# Helical recognition of a Microbacteriaceae zinc-finger domain-containing protein

A lone phenylalanine marked one end of a helical site on this zinc-finger domain-containing protein from Microbacteriaceae. Beside it ran a strip of leucine, isoleucine and valine, bordered by acidic side chains. The binder was a 93-residue helical miniprotein. All structures and binding effects described here were computed, and none was tested by experiment.

Target sequence: MSDAAITELVLDTDPYLSCDDCFDQADEMIEAFLAETSTLSEAFRVHLRGCQACCEEALSLAEIVAPEYGMNPDAVSAQLQQLVRG

Starting binder: MEEIRRAVERIVEISEEVFRESSEKGRRLRLKLVAAAKRHLEAVERGDPDARRQLKIAARHYARMAAREIEKEGGSPERIELLYAALEVIERL

A model of the two together, with the target as the first chain:
């Protein structure tokens, strides 16, 4: 079995981020979202759609820092939820 | 509330020091979370229930991130223990 086939098998499972991976990426992903420089990565969105706990934490972090970006916390939360649903 | 204030100040002091020396990945957001801690603490003291929830979430996040950074650098387990002890106090809110 080729390395590409092995890689495809592993990535075929949903989600392919662990909760620890998601936690490690959350700061970077939310920072990029608030700065409006990117959409969230597919892996991050897939994990948040499948893991309510990580999703709630990411939304709360975004709400907490929104005033530092001059943004409304409720609007930020709604926008992030929409982006996660994709 | 004095116990909670001391715990927040301890986590903030350790976390800020760790994040200042860390990689740039997500560093800006983590520093903004730490900077917001004083604002959250003041709101908790005023009785704002949302601030209570937000302080617990933020503190858990940056304490865990700081502990991971200390571990990567082979740093003192005593600092990690101080972070988690302070976090335990905050979790009682």
């Amino acid at each position: 079995m080729s390395d590409a086939a092995i890689t495809e098998l592993v990535l075929d499972t949903d989600p392919y981020l662990s909760c620890d991976d998601c936690f490690d990426q959350a700061d970077e992903m939310i920072e990029a979202f608030l700065a409006e420089t990117s959409t969230l990565s597919e892996a991050f969105r897939v994990h948040l759609r499948g893991c309510q706990a990580c999703c709630e934490e990411a939304l709360s972090l975004a709400e907490i820092v929104a005033p530092e970006y001059g943004m409304n916390p409720d609007a930020v939360s709604a926008q992030l939820q929409q982006l996660v649903r994709g | 509330m004095e116990e909670i204030r001391r715990a927040v100040e301890r986590i903030v002091e350790i976390s800020e020091e760790v994040f200042r020396e860390s990689s740039e990945k997500g560093r800006r957001l983590r520093l903004k979370l730490v900077a917001a801690a004083k604002r959250h603490l003041e709101a908790v003291e005023r009785g704002d229930p949302d601030a209570r929830r937000q302080l617990k979430i933020a503190a858990r996040h940056y304490a865990r991130m700081a502990a991971r950074e200390i571990e990567k650098e082979g740093g003192s387990p005593e600092r990690i223990e101080l972070l988690y002890a302070a976090l335990e106090v905050i979790e009682r809110l």

Each step modified the incumbent, the best design so far, and was judged against it.

## The loop and the acidic border

In the first step, glycine 26 to arginine with alanine 36 to aspartate appeared to compromise predicted binding severely. The binder's loop residue Gly26 had only grazed the target's Asp27, Glu28 and Glu31, and its Ala36 had no steady partner. No reliable complex emerged; crowding at the loop or added negative charge near an acidic surface may have been responsible.

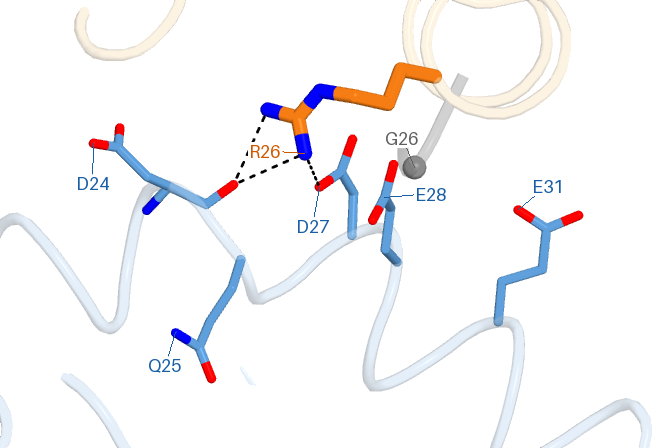
Glycine 26 to arginine near the target's Asp27, Glu28 and Glu31, with the old side chain gray, the new one orange and target residues blue. Only one of the repeated predictions is pictured each time, with dashes for its possible hydrogen bonds; the text counts only contacts that most of the models share.

The form with lysine 25 to leucine, arginine 30 to glutamate and arginine 53 to tyrosine performed far worse than the incumbent in prediction. The binder's Lys25 had rested on the target's Glu28 and its Arg30 had formed a salt bridge with Asp27, while its Arg53 was marginal. The variant found no dependable placement, plausibly because an attraction to Asp27 became a repulsion.

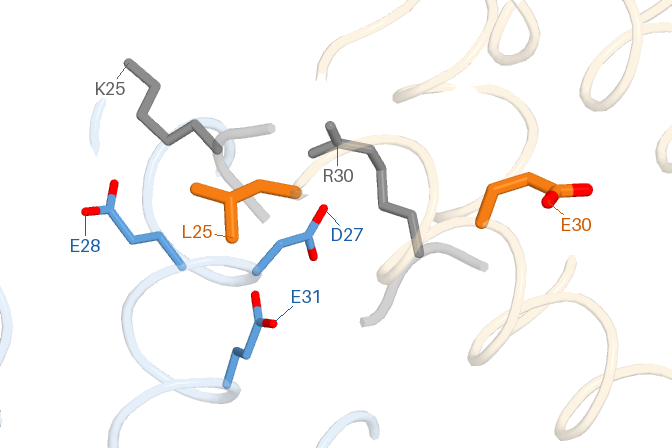
Lysine 25 to leucine and arginine 30 to glutamate, overlaid on the incumbent's pose near the target's Asp27, Glu28 and Glu31.

The binder bearing alanine 36 to isoleucine and arginine 68 to tyrosine was expected to hold the target far less well. Its Arg68 had lain against the target's Phe23 while pairing with Asp20 and Asp24. Tyrosine could offer packing but no positive charge, which may explain why docking became uncertain.

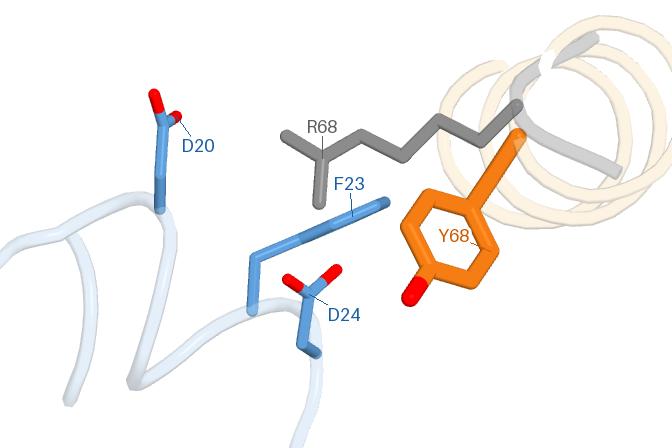
Arginine 68 to tyrosine, overlaid near the target's Asp20, Phe23 and Asp24.

## The strip from Phe23 to Ile64

The predicted effect on affinity of aspartate 50 to glutamate with methionine 65 to phenylalanine was beneficial, and both were retained. The binder's Met65 had touched only the target's Phe23, whereas the new ring reached Phe23, Asp27 and Leu61. Binder position 50 made no steady contact in either form, so broader aromatic packing was the likelier cause, though it was not isolated.

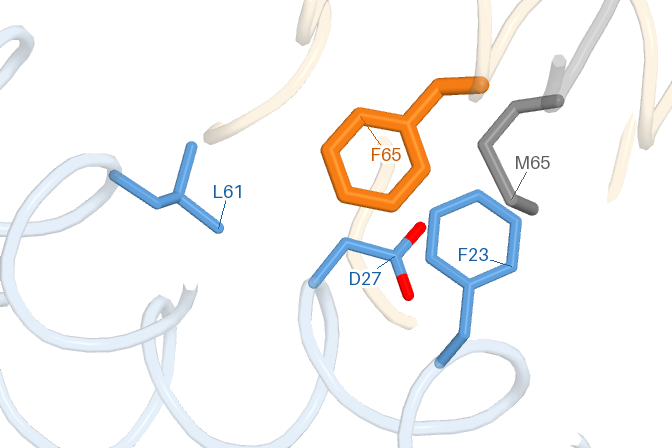
Methionine 65 to phenylalanine beside the target's Phe23, Asp27 and Leu61.

With leucine 29 to phenylalanine and histidine 61 to methionine, modelled affinity fell steeply. The new ring at binder position 29 gained the target's Val65 but gave up Ile30. The methionine reached the target's Phe23 but lacked histidine's hydrogen bonds to Ser60 and the Leu61 backbone. Extra nonpolar contact seemingly could not replace a specific fit.

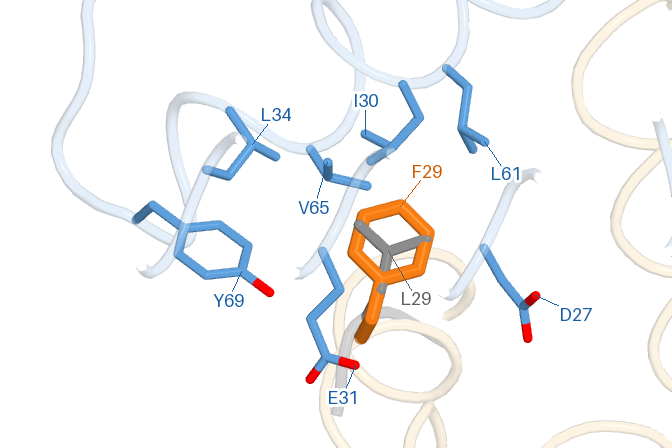
Leucine 29 to phenylalanine among the target's Asp27, Ile30, Glu31, Leu61 and Val65.

The computed change in binding for histidine 40 to tyrosine, glutamate 81 to arginine and isoleucine 90 to valine was an increase, and all three entered the incumbent. The binder's His40 had scarcely reached the target's Ile64; the longer tyrosine lay against it and hydrogen-bonded to its backbone. This probably helped, although the other substitutions, which had no steady target contact, may have contributed.

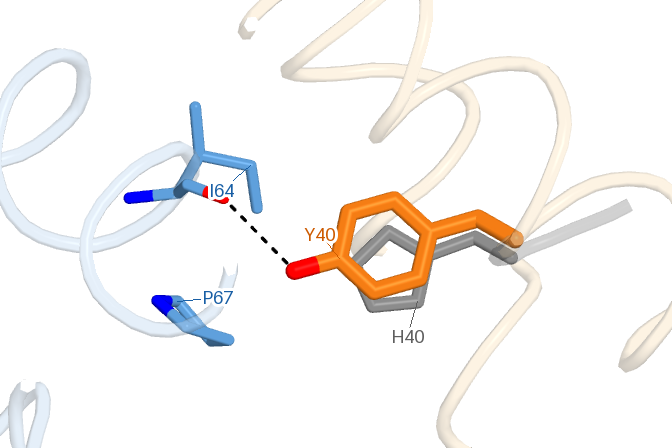
Histidine 40 to tyrosine beside the target's Ile64 and Pro67.

Alanine 36 to arginine, tyrosine 40 to leucine and arginine 60 to lysine together appeared to weaken predicted binding greatly. The binder's Ala36 had by then settled against the target's Glu68, while its Arg60 had no steady partner. No convincing complex formed. Arginine may have been too bulky at position 36, and leucine could not supply tyrosine's hydrogen bond.

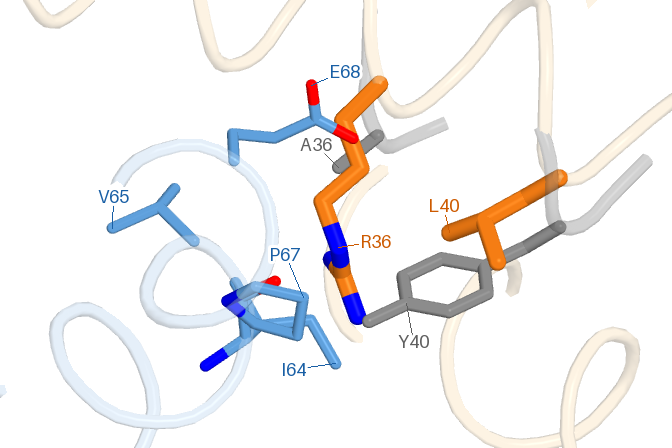
Alanine 36 to arginine and tyrosine 40 to leucine, overlaid near the target's Ile64, Val65, Pro67 and Glu68.

## The binder's helices

The form carrying leucine 29 to valine and arginine 68 to tyrosine fared far worse in the models. The binder's Leu29 had fitted among the target's Asp27, Ile30, Glu31 and Leu61, a span that valine might not cover. Tyrosine again removed the charge facing the target's Asp24, and the binder's position became indeterminate.

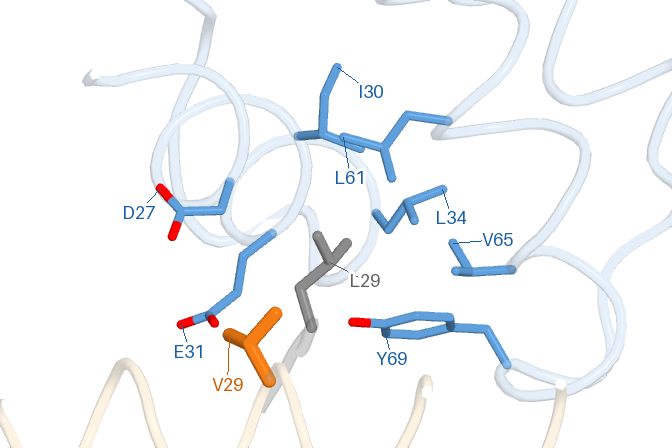
Leucine 29 to valine, overlaid near the target's Asp27, Ile30, Glu31 and Leu61.

A binder with lysine 32 to arginine, leucine 33 to aspartate and histidine 61 to tyrosine was predicted to grip much more weakly. Its Lys32 had lain along the target's Glu68 and Tyr69, and its Leu33 against Leu61 and Val65. No trustworthy pose remained. Burying a carboxylate on that nonpolar strip was probably costly, as was disturbing the histidine's hydrogen bonds.

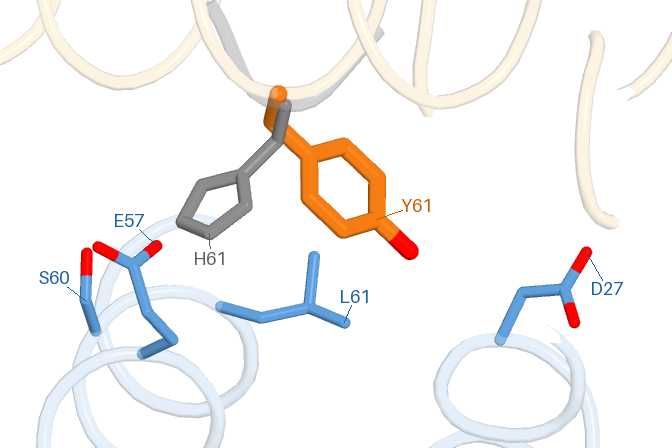
Histidine 61 to tyrosine, overlaid near the target's Glu57, Ser60 and Leu61.

The expected effect of arginine 28 to lysine with alanine 36 to aspartate was strongly detrimental. The binder's Arg28 had bonded to the target's Glu31 through its backbone, which lysine could also do. Suspicion for the unresolved docking therefore fell on the aspartate, an acid placed against the target's Glu68.

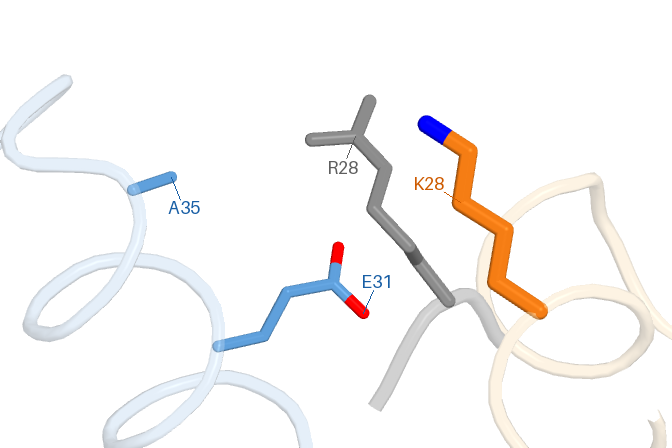
Arginine 28 to lysine, overlaid near the target's Glu31 and Ala35.

Glutamate 17 to aspartate and glutamate 21 to arginine raised predicted affinity and were kept. Neither position, both in the binder's first helix, contacted the target steadily. Nearby, the binder's Ser23 gained a hydrogen bond to the target's Glu28, while its Gly26 lost one to Glu31. The contacts gave no direct explanation, but a more positive binder may have suited this acidic target.

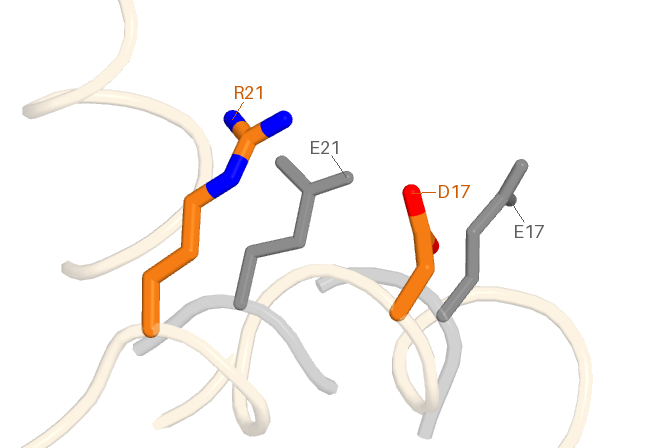
Glutamate 17 to aspartate and glutamate 21 to arginine, with no target residue close enough to draw.

For leucine 33 to phenylalanine with phenylalanine 65 to leucine, the computed change was a large decrease. Both binder residues had met the target's Leu61, and the ring at 65 had also covered Phe23 and Asp27. Exchanging them preserved composition yet left no credible complex, suggesting that the placement of bulk mattered.

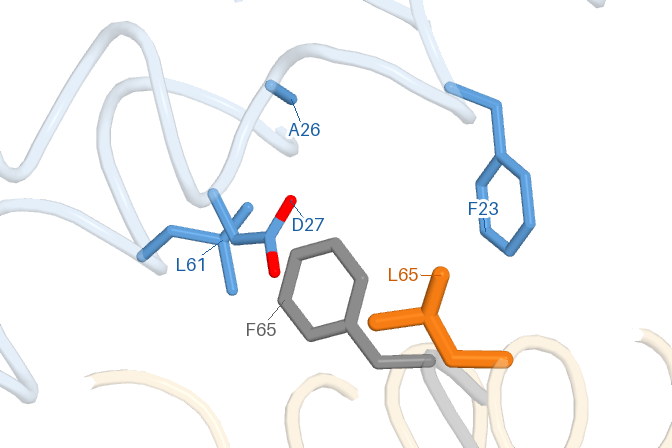
Phenylalanine 65 to leucine near the target's Phe23, Asp27 and Leu61.

## The rim and its surroundings

Arginine 68 to glutamate with lysine 72 to isoleucine appeared to damage modelled binding badly. Both original binder residues had formed salt bridges with the target's Asp24. One charge was reversed and the other erased, a likely reason that no stable placement was found.

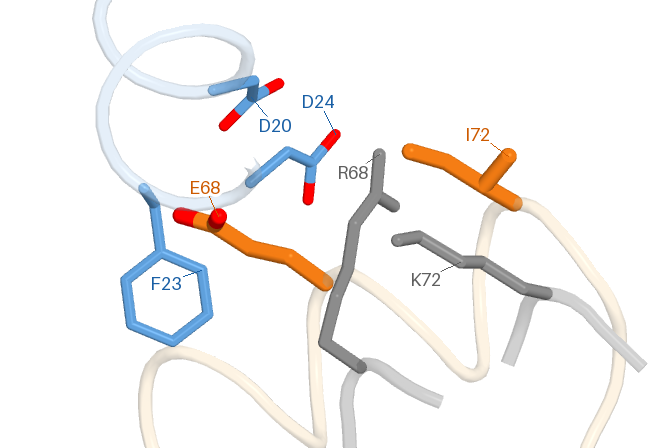
Arginine 68 to glutamate and lysine 72 to isoleucine, overlaid near the target's Asp20, Phe23 and Asp24.

The form combining lysine 25 to glutamine, glycine 26 to valine and alanine 58 to isoleucine was predicted to perform far below the incumbent. Each new side chain found a target partner: glutamine hydrogen-bonded to the Glu28 backbone, valine met Glu28, and isoleucine met Ile64. However, the binder's Tyr40 and His61 lost their hydrogen bonds to the target's Ile64 and Ser60. Added bulk may have shifted the whole interface.

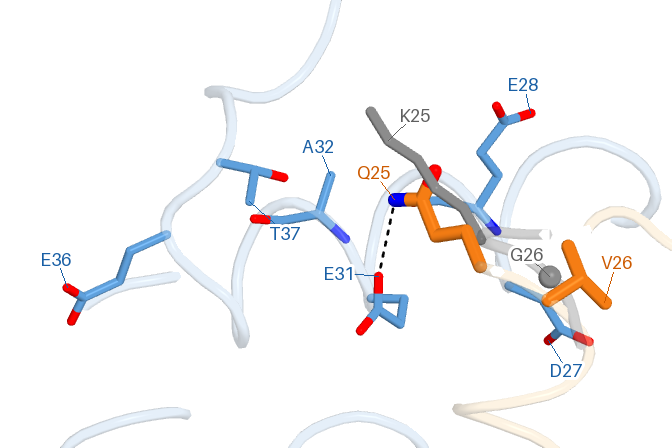
Lysine 25 to glutamine and glycine 26 to valine near the target's Asp27, Glu28 and Glu31.

The binder bearing lysine 25 to arginine and isoleucine 57 to asparagine was expected to adhere far more poorly. Its Lys25 had touched the target's Glu28 and Glu31, and its Ile57 had covered Ile64. Since arginine preserved the charge, the loss of nonpolar packing was the readier explanation for the uncertain docking.

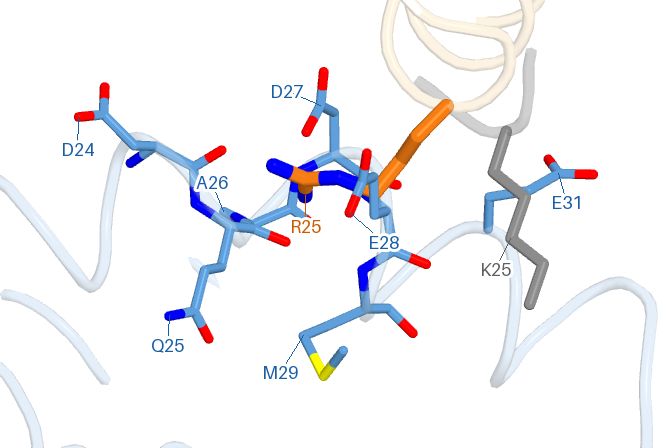
Lysine 25 to arginine, overlaid near the target's Asp27, Glu28 and Glu31.

The predicted effect of glutamate 16 to arginine with tyrosine 62 to isoleucine was beneficial, and both were retained. Neither binder position had a steady target contact before or after. Elsewhere, the binder's Gly26 regained its backbone bond to the target's Glu31 and its Arg30 packed against Asp27, while its Arg68 lost a salt bridge to Asp24. Overall charge or internal packing may have mattered, but the contacts did not settle it.

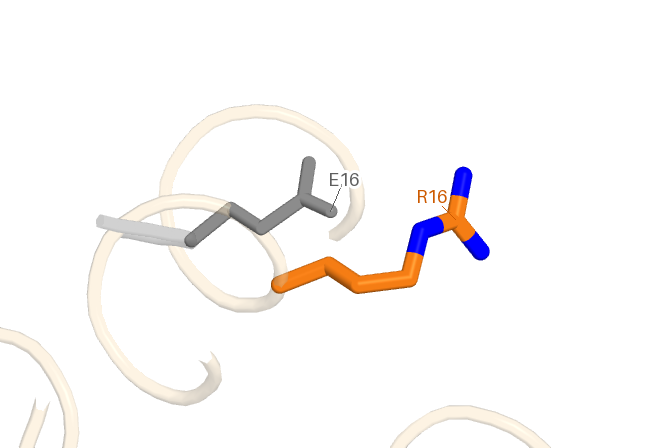
Glutamate 16 to arginine, with no target residue close enough to draw.

## The interface as a whole

That variant was the best overall, with a confidently modelled interface and far better predicted binding than the starting design.

Final binder: MEEIRRAVERIVEISRDVFRRSSEKGRRLRLKLVAAAKRYLEAVERGDPEARRQLKIAARHIARFAAREIEKEGGSPERIRLLYAALEVVERL

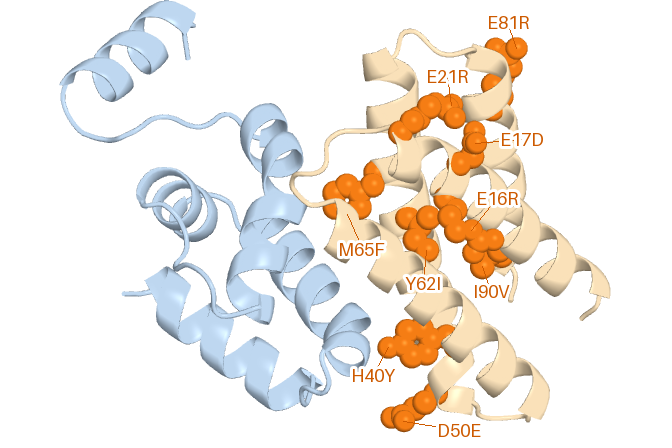
The final complex, with the target pale blue, the binder pale orange and side chains that differ from the start as orange spheres.

Because substitutions always came in groups, individual preferences remained inferences. The predictions favored a closely fitted nonpolar core: binder Phe65 against the target's Phe23 and Leu61, leucines at binder positions 29 and 33 along the strip, and binder Ile57 on the target's Ile64. The binder's Tyr40 and His61 combined packing with hydrogen bonds.

Around that core, the models favored positive side chains at binder positions 28, 30, 39, 64 and 68, facing the target's Glu31, Asp27, Glu68, Glu57 and Asp24, with small residues at binder positions 26 and 36. They disfavored acids facing the target's acids, polar residues on the nonpolar strip, and resizing side chains that already fitted.